The binder covers a surface of the DUF1987 domain-containing protein from a Bacteroidota bacterium that is made of several strands and their adjoining loops. It includes an arginine-bearing loop near the N-terminus, exposed aromatic side chains and a group of acidic residues. The binder is a 118-residue nanobody that meets this surface with all three CDRs and part of its framework. Every structure and outcome here is a computed prediction, untested by experiment.

Target sequence: MDVLKIEPTRHKAGVLLDPDNHYIEFTGFSLPEDAMAFFLPIINWLYEYSNHCKEYIAQGVHLKVNFKLSYYNSASYRAFLEMFHIFAKMQREGLKVTINWYYEAMDSSMQEGGKDLSDIAKIDINLIEIPEKHP

Starting nanobody: QVQLVESGGGLVRPGGSLRLSCAASGSTSSINMMGWYRQAPGKQRELVARIIIDDRTEYADSVKGRFTISRDNAKNAVYLQMNSLKPEDTAVYYCNAKTPAGLLDQYWGQGTQVTVSS

Modelled complex:
């Protein structure tokens, strides 16, 4: 499988899908004008990754997923929920999966979004509050 | 590179009003979101209000209905109108700007003191 990397833009999240290091990261702002065009390659990559789940389990792989978003719209949320269902399926099959969902202190919308995804997809996540240091 | 300069802080009685300003200079075309944070002594810094490139605004629950964030794109400036101020609003208020990389690439102002006291 190839690495998929997308640099963040004004409307599109930064994305890193690294199959060899078993690492997934989302950053920045997710409000793409064409959500299908943006997310379809990402979701297809994740489905292909999941086809190797038995091999990864036998190797003792630990999949790590970091959501470091500053903002997302409702179309992005629906795509994240699809991804969370895939993560949950792999975890039920026996893969070790850790999901970290970062939110700034008092950003209740971001915190609630992560909690809702976890509850709907039935996979535990780490809600990580960011206490931003200021000089 | 972006520089942020806050102004408008001061001493005000409970129930009073203040208007904070944050002027951005430098590479301002790369700014996706601007916001106001505050930090009281001994407390963690917290988000107060923010405005995004699509002009969506978000507020901490403790300030909803009392504070209003606005933007002047011609001046590359953000404002925080603070009404019905309470002693609990006493803090240093910081302006923040984030690029498309969000949490990974951001800038802070030096802060402006707001004191709400009798």
């Amino acid at each position: 499988m190839d690495v998929l990397k997308i640099e963040p833009t004004r409307h599109k999240a930064g994305v890193l899908l690294d199959p060899d290091n078993h690492y997934i990261e989302f950053t920045g702002f997710s409000l793409p004008e064409d959500a299908m065009a943006f997310f379809l390659p990402i979701i297809n990559w994740l489905y292909e990754y999941s086809n190797h789940c038995k091999e990864y389990i036998a190797q003792g792989v630990h999949l790590k997923v970091n959501f470091k978003l500053s903002y997302y719209n409702s179309a992005s949320y629906r795509a994240f929920l699809e991804m969370f269902h895939i993560f949950a399926k792999m975890q039920r099959e026996g893969l070790k999966v850790t999901i970290n969902w970062y939110y700034e202190a008092m950003d209740s919308s971001m915190q609630e979004g992560g909690k809702d995804l976890s509850d709907i997809a039935k996979i535990d996540i780490n809600l990580i509050e960011i206490p931003e240091k200021h000089p | 590179q972006v520089q942020l300069v806050e102004s408008g802080g001061g001493l005000v009685r409970p129930g009073g009003s203040l208007r904070l300003s944050c002027a951005a200079s430098g590479s301002t075309s790369s700014i996706n979101m601007m916001g106001w944070y505050r930090q009281a002594p001994g407390k963690q810094r917290e988000l107060v209000a923010r405005i995004i490139i699509d002009d969506r605004t978000e507020y901490a629950d403790s300030v909803k209905g009392r504070f209003t964030i606005s933007r002047d794109n011609a001046k590359n400036a953000v404002y925080l109108q603070m009404n019905s101020l309470k002693p609990e609003d006493t803090a240093v208020y910081y302006c923040n700007a984030k690029t498309p990389a969000g949490l990974l690439d951001q800038y802070w102002g030096q802060g402006t003191q707001v004191t709400v006291s009798s």

Residues are numbered sequentially along each chain, not by an antibody scheme. Each step mutates the parent sequence, meaning the best binder so far.

## Step 1: Position 100

Pro100Tyr, in CDR3, makes the modelled interaction stronger and is carried forward. Like the proline, the tyrosine lies against target Pro8, Thr9 and Arg10, but its larger ring may cover that loop better. Elsewhere, binder Gln106 replaces Tyr37 as a hydrogen-bond partner of target Glu104, and binder Arg56 loses its bond to target Tyr71, so the effect may not be purely local.

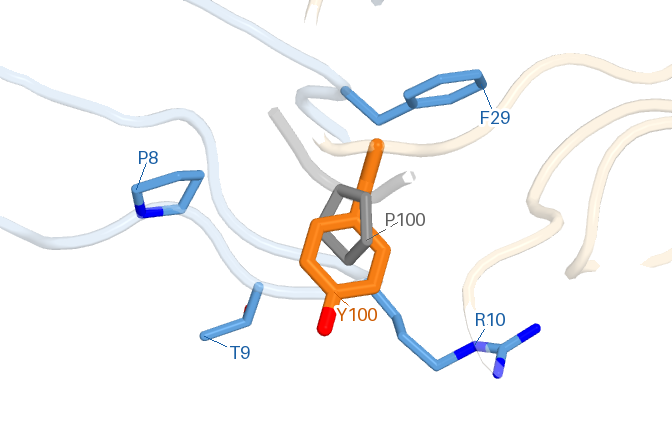
Pro100Tyr, with the old side chain gray, the new one orange, and target Pro8, Thr9, Arg10 and Phe29 blue. Only one of the repeated predictions is pictured each time, with dashes for its possible hydrogen bonds; the description keeps to bonds found in a majority of the models.

## Step 2: Positions 52, 100 and 103

With Ile52Leu, Tyr100Lys and Leu103Phe, the modelled interaction is about unchanged, and the parent sequence stays. Binder Leu52 still meets target Tyr71. Lys100 keeps only Thr9 of the target loop, while Phe103 adds target Leu69 and Glu104 and a backbone hydrogen bond to Ser70. A loss at 100 may offset a gain at 103.

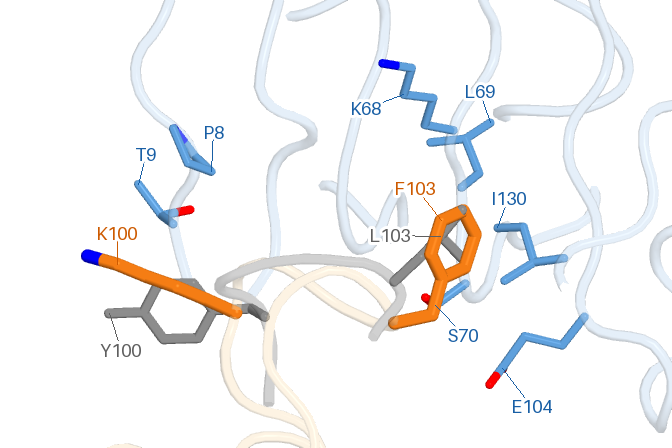
Leu103Phe and Tyr100Lys with target Pro8, Thr9, Lys68, Ser70 and Glu104.

## Step 3: Positions 52, 58, 103 and 104

Ile52His, Glu58Gln, Leu103Pro and Leu104Ile make the modelled interaction much weaker. Binder residue 52 moves from target Tyr71 to Phe29 and Leu31, and residue 103 leaves target Lys68, Ser70 and Ile130 for Thr27. Ile104 reaches target Lys68, while Gln58 has no lasting contact. Proline's constrained backbone may reshape CDR3, though its effect is not isolated.

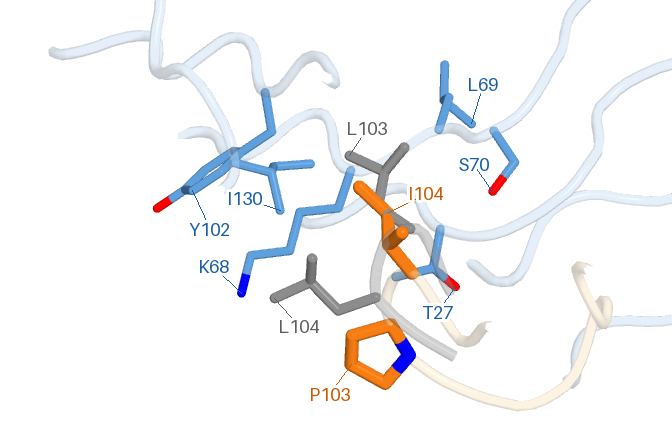
Leu103Pro and Leu104Ile near target Thr27, Lys68 and Ile130, with the old binder laid onto the new pose.

## Step 4: Positions 29, 52 and 103

After Ser29Trp, Ile52Gln and Leu103Gly, the modelled interaction is far weaker. The variant cannot be placed reliably, so its contacts are unknown. In the parent sequence, Ile52 rests on target Tyr71 and Leu103 on target Lys68, Ser70 and Ile130; removing both hydrophobic side chains is a plausible cause, as is the added bulk in CDR1.

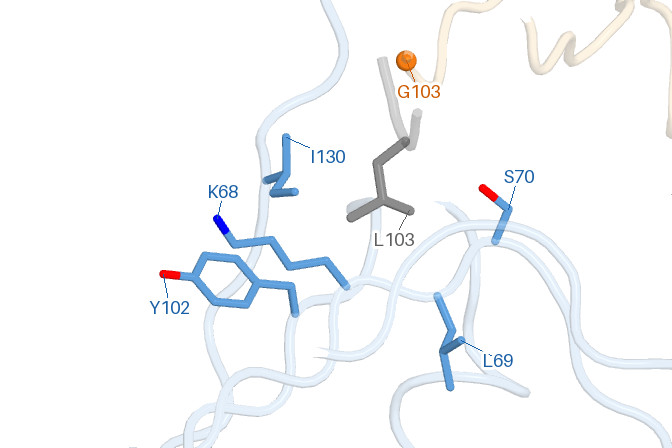
Leu103Gly near target Lys68, Ser70 and Ile130, with the variant laid onto the earlier design's pose.

## Step 5: Positions 30, 31, 99 and 103

Ser30Asp, Ile31Val, Thr99Asn and Leu103Phe strengthen the modelled interaction, and all enter the parent sequence. Phe103 keeps target Lys68 and Ile130 and exchanges Ser70 for Tyr102, a suitable neighbour for an aromatic ring. The other mutated positions keep their contacts, though Asp30 may complement the charge of nearby target Arg10. Binder Asp54 also gains a hydrogen bond to target His11, and binder Leu104 reaches target Glu104.

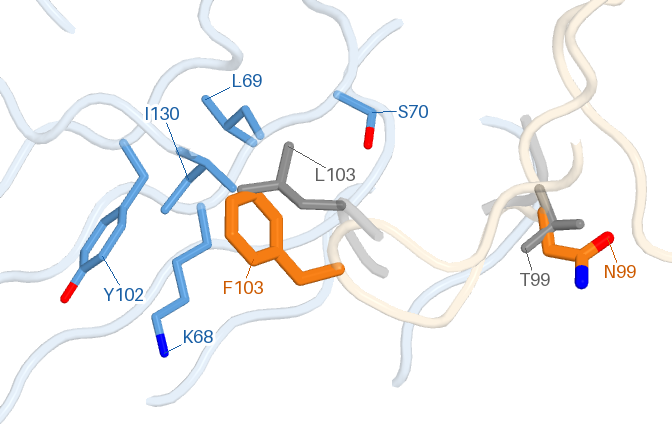
Leu103Phe and Thr99Asn with target Lys68, Ser70, Tyr102 and Ile130.

## Step 6: Positions 31, 99, 100 and 103

Val31Ile, Asn99Thr, Tyr100Leu and Phe103Leu give a weaker modelled interaction. Leu100 touches the same loop residues as tyrosine, but Leu103 loses target Tyr102, despite finding other neighbours. Binder Leu104 lets go of target Glu104 and Ile130, and the bond to target His11 disappears. This fits a preference for aromatics at 100 and 103 without separating their contributions.

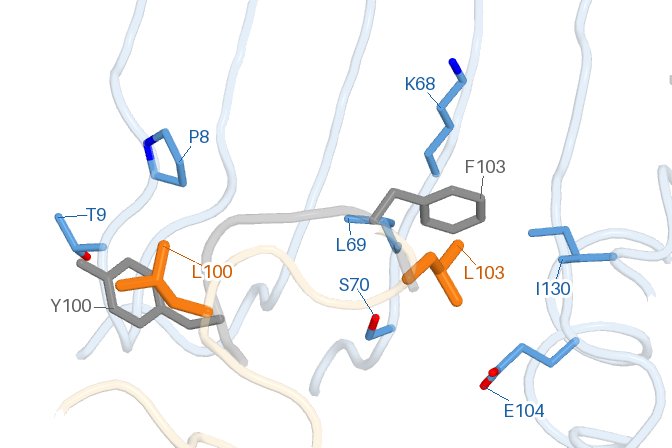
Phe103Leu and Tyr100Leu beside target Pro8, Thr9, Lys68, Ser70 and Ile130.

## Step 7: Positions 29, 34 and 56

Ser29Asp, Met34Val and Arg56Thr yield a stronger modelled interaction and are all kept. The contacts do not explain why. Asp29 retains the backbone hydrogen bond to target Arg10, residue 34 stays off the interface, and Thr56 only grazes target Tyr71; binder Asp54 even loses its bond to target His11. A more negative binder surface might suit the arginine-bearing loop.

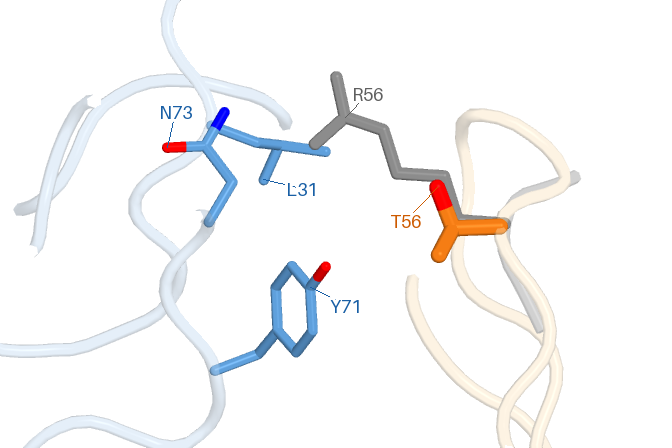
Arg56Thr with target Leu31, Tyr71 and Asn73.

## Step 8: Positions 31, 103 and 104

Under Val31Phe, Phe103Leu and Leu104Tyr, the modelled interaction gets weaker. Binder residues 29 and 31 lose their backbone hydrogen bonds to target Arg10, although Asp30 gains one. Leu103 keeps target Lys68 but not Tyr102, and Tyr104 no longer holds target Glu104 or Ile130. The larger rings may fit poorly where aliphatic side chains sat.

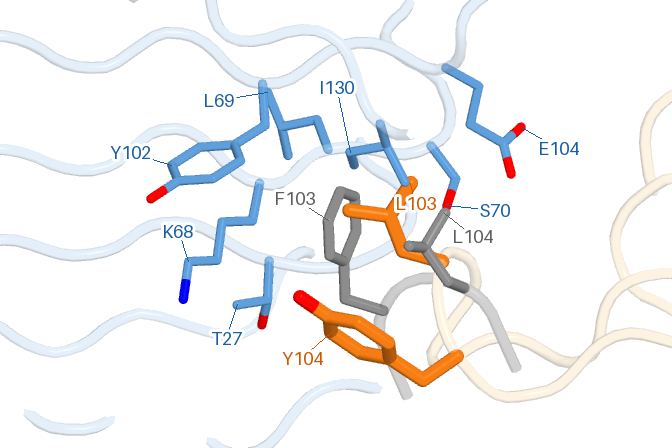
Phe103Leu and Leu104Tyr alongside target Lys68, Tyr102, Glu104 and Ile130.

## Step 9: Positions 54, 99, 100 and 103

Asp54Trp, Asn99Trp, Tyr100Gln and Phe103Tyr weaken the modelled interaction greatly. Residue 54 loses target Leu31, Gln100 loses target Pro8, and binder Tyr103 trades target Tyr102 for Leu69. The salt bridge from binder Arg50 to target Asp107 also breaks. Neither tryptophan makes more than glancing contact, suggesting that their bulk shifts the binder without adding useful packing.

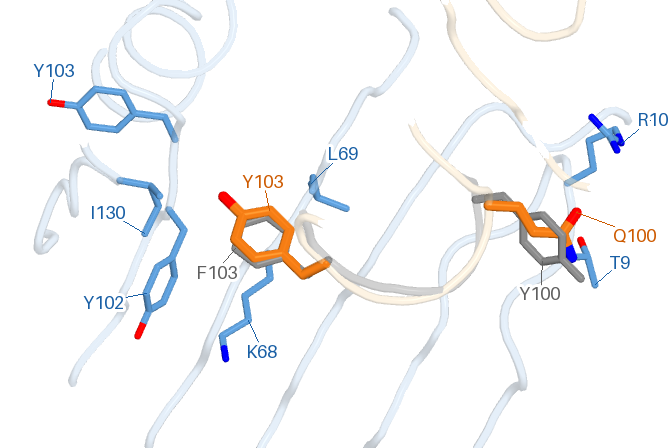
Phe103Tyr and Tyr100Gln with target Thr9, Arg10, Lys68, Leu69 and Tyr102.

## Step 10: Positions 30, 32, 98 and 100

Combining Asp30Pro, Asn32Trp, Lys98Glu and Tyr100Thr leaves the modelled interaction much weaker. Trp32 still touches target Arg10 but lacks asparagine's hydrogen bonds to it, and those from the backbone of binder residues 29 and 31 vanish too. Glu98 turns a salt bridge with target Glu104 into a probably repulsive pairing of negative charges. The small Thr100 reaches only target Pro8.

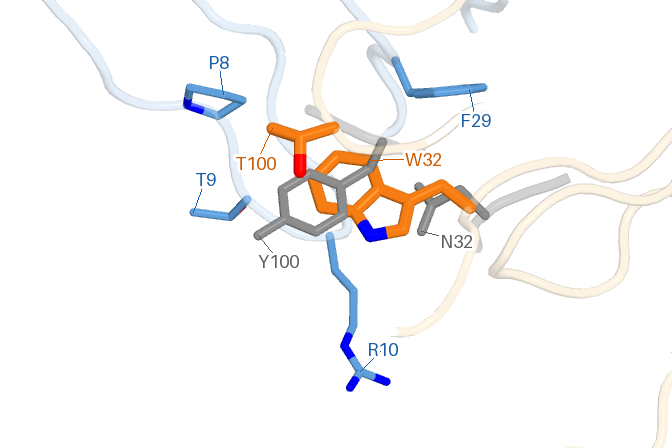
Asn32Trp and Tyr100Thr beside target Pro8, Thr9, Arg10 and Phe29.

## Step 11: Positions 100, 103 and 104

Tyr100Met, Phe103Ser and Leu104Arg produce a weaker modelled interaction. Met100 preserves the loop contacts, but Ser103 gives up target Lys68 and Tyr102 for Glu104, and Arg104 finds no stable partner. Binder Gln106 also loses its hydrogen bond to target Glu104. Polar side chains at 103 and 104 seem poor substitutes for hydrophobic cover on these strands.

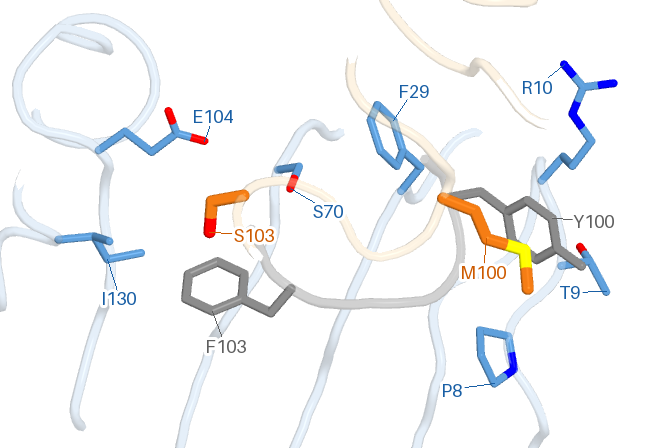
Tyr100Met and Phe103Ser with target Pro8, Thr9, Arg10, Ser70 and Glu104.

## Step 12: Positions 32, 103 and 104

With Asn32Asp, Phe103Gln and Leu104Tyr, the modelled interaction becomes far weaker. No dependable binding geometry emerges, so any explanation rests on the old contacts. Aspartate lacks the amide donor that Asn32 can offer the backbone of target Arg10, and the other mutations replace side chains covering target Lys68, Tyr102 and Ile130.

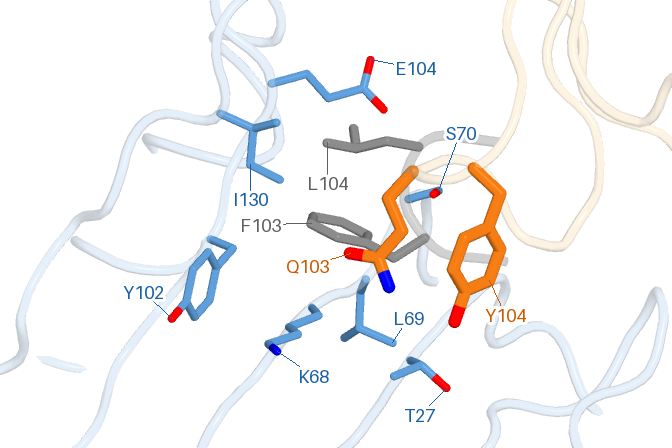
Leu104Tyr and Phe103Gln with target Lys68, Tyr102, Glu104 and Ile130.

## Step 13: Positions 29, 33, 103 and 106

Asp29Glu, Met33Leu, Phe103Val and Gln106Thr result in a much weaker modelled interaction. Glu29 and Thr106 maintain their positions' hydrogen bonds, and Leu33 keeps target Phe29 while adding Tyr71. Val103 swaps target Tyr102 for Thr27, and binder Leu104 loses target Glu104. Removing the ring at 103 may matter, but these modest shifts do not fully explain so large a drop.

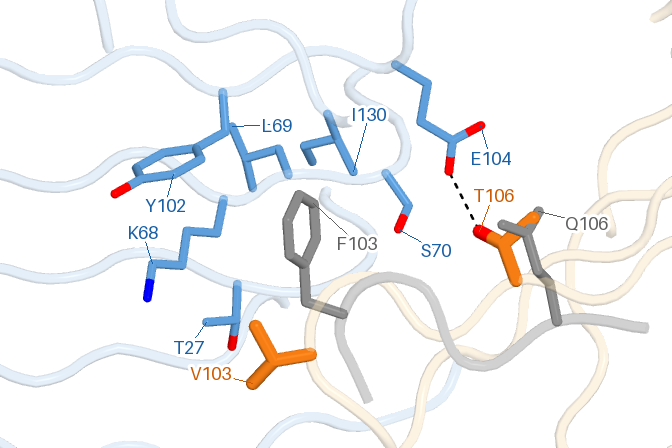
Phe103Val and Gln106Thr near target Thr27, Lys68, Tyr102 and Glu104.

## Step 14: Positions 32, 52 and 98

Asn32Arg, Ile52Val and Lys98Thr sharply weaken the modelled interaction. Arg32 puts a positive charge beside target Arg10, and the CDR1 hydrogen bonds to that residue are lost. Thr98 still meets target Phe29 but cannot form the salt bridge to Glu104. Val52 keeps target Tyr71, so the polar losses are the likelier cause, echoing step 10.

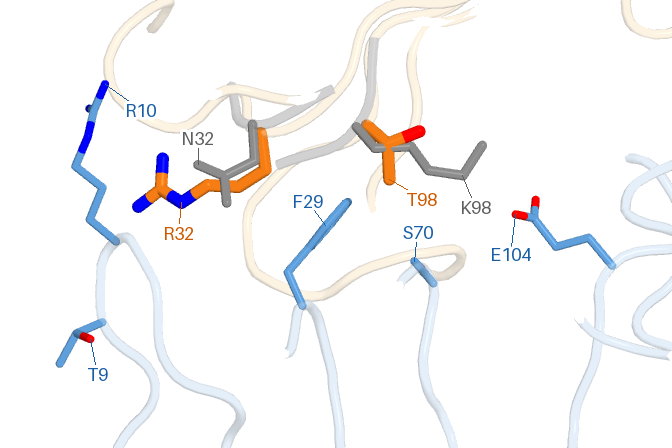
Asn32Arg and Lys98Thr with target Arg10, Phe29 and Glu104.

## Step 15: Position 30

Asp30Glu leaves the modelled interaction essentially as it was, and the parent sequence is retained. Either acid only brushes target Arg10, so extra length with the same charge appears to matter little.

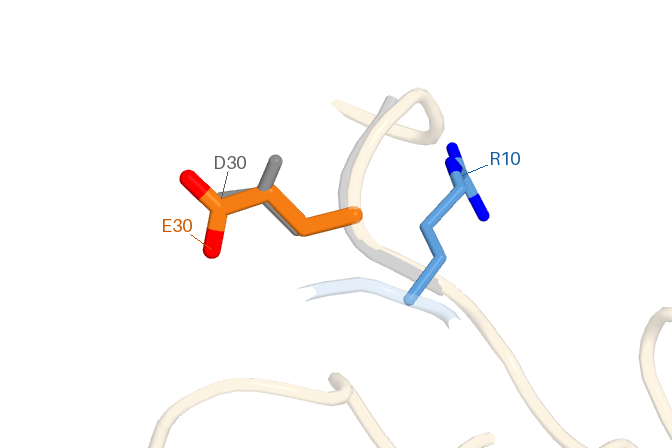
Asp30Glu beside target Arg10.

## The resulting design

The best design comes from step 7, and its modelled interaction is far stronger than the starting nanobody's. It carries Ser29Asp, Ser30Asp, Ile31Val, Met34Val, Arg56Thr, Thr99Asn, Pro100Tyr and Leu103Phe, and its interface is predicted with confidence.

Final sequence: QVQLVESGGGLVRPGGSLRLSCAASGSTDDVNMVGWYRQAPGKQRELVARIIIDDTTEYADSVKGRFTISRDNAKNAVYLQMNSLKPEDTAVYYCNAKNYAGFLDQYWGQGTQVTVSS

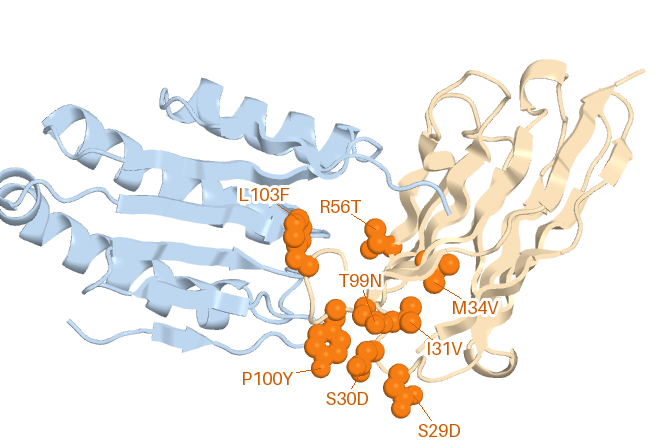
The final complex, with the target pale blue, the binder pale orange and side chains that differ from the start as orange spheres.

At the target's Arg10 loop, the predictions favor hydrogen bonds from binder Asn32 and the backbone of residues 29 and 31, with Tyr100 covering target Pro8 to Arg10. Tyr100 is the only gain shown in isolation. Either acid serves at binder position 30.

Across the strands, they favor binder Phe103 against target Lys68 and Tyr102, and binder Leu104 against target Glu104 and Ile130. The target's acids call for positive partners: binder Lys98 for Glu104, Arg50 for Asp107 and Arg45 for Glu132, although these two arginines are never varied. Hydrophobic binder Met33 and Ile52 cover target Phe29 and Tyr71.

The predictions argue against replacing binder Asn32 or Lys98, putting small or polar residues at 103, using tyrosine or arginine at 104, and adding bulky rings to CDR1. Each of these cautions comes from combined mutations, so the cost of any single one remains an inference.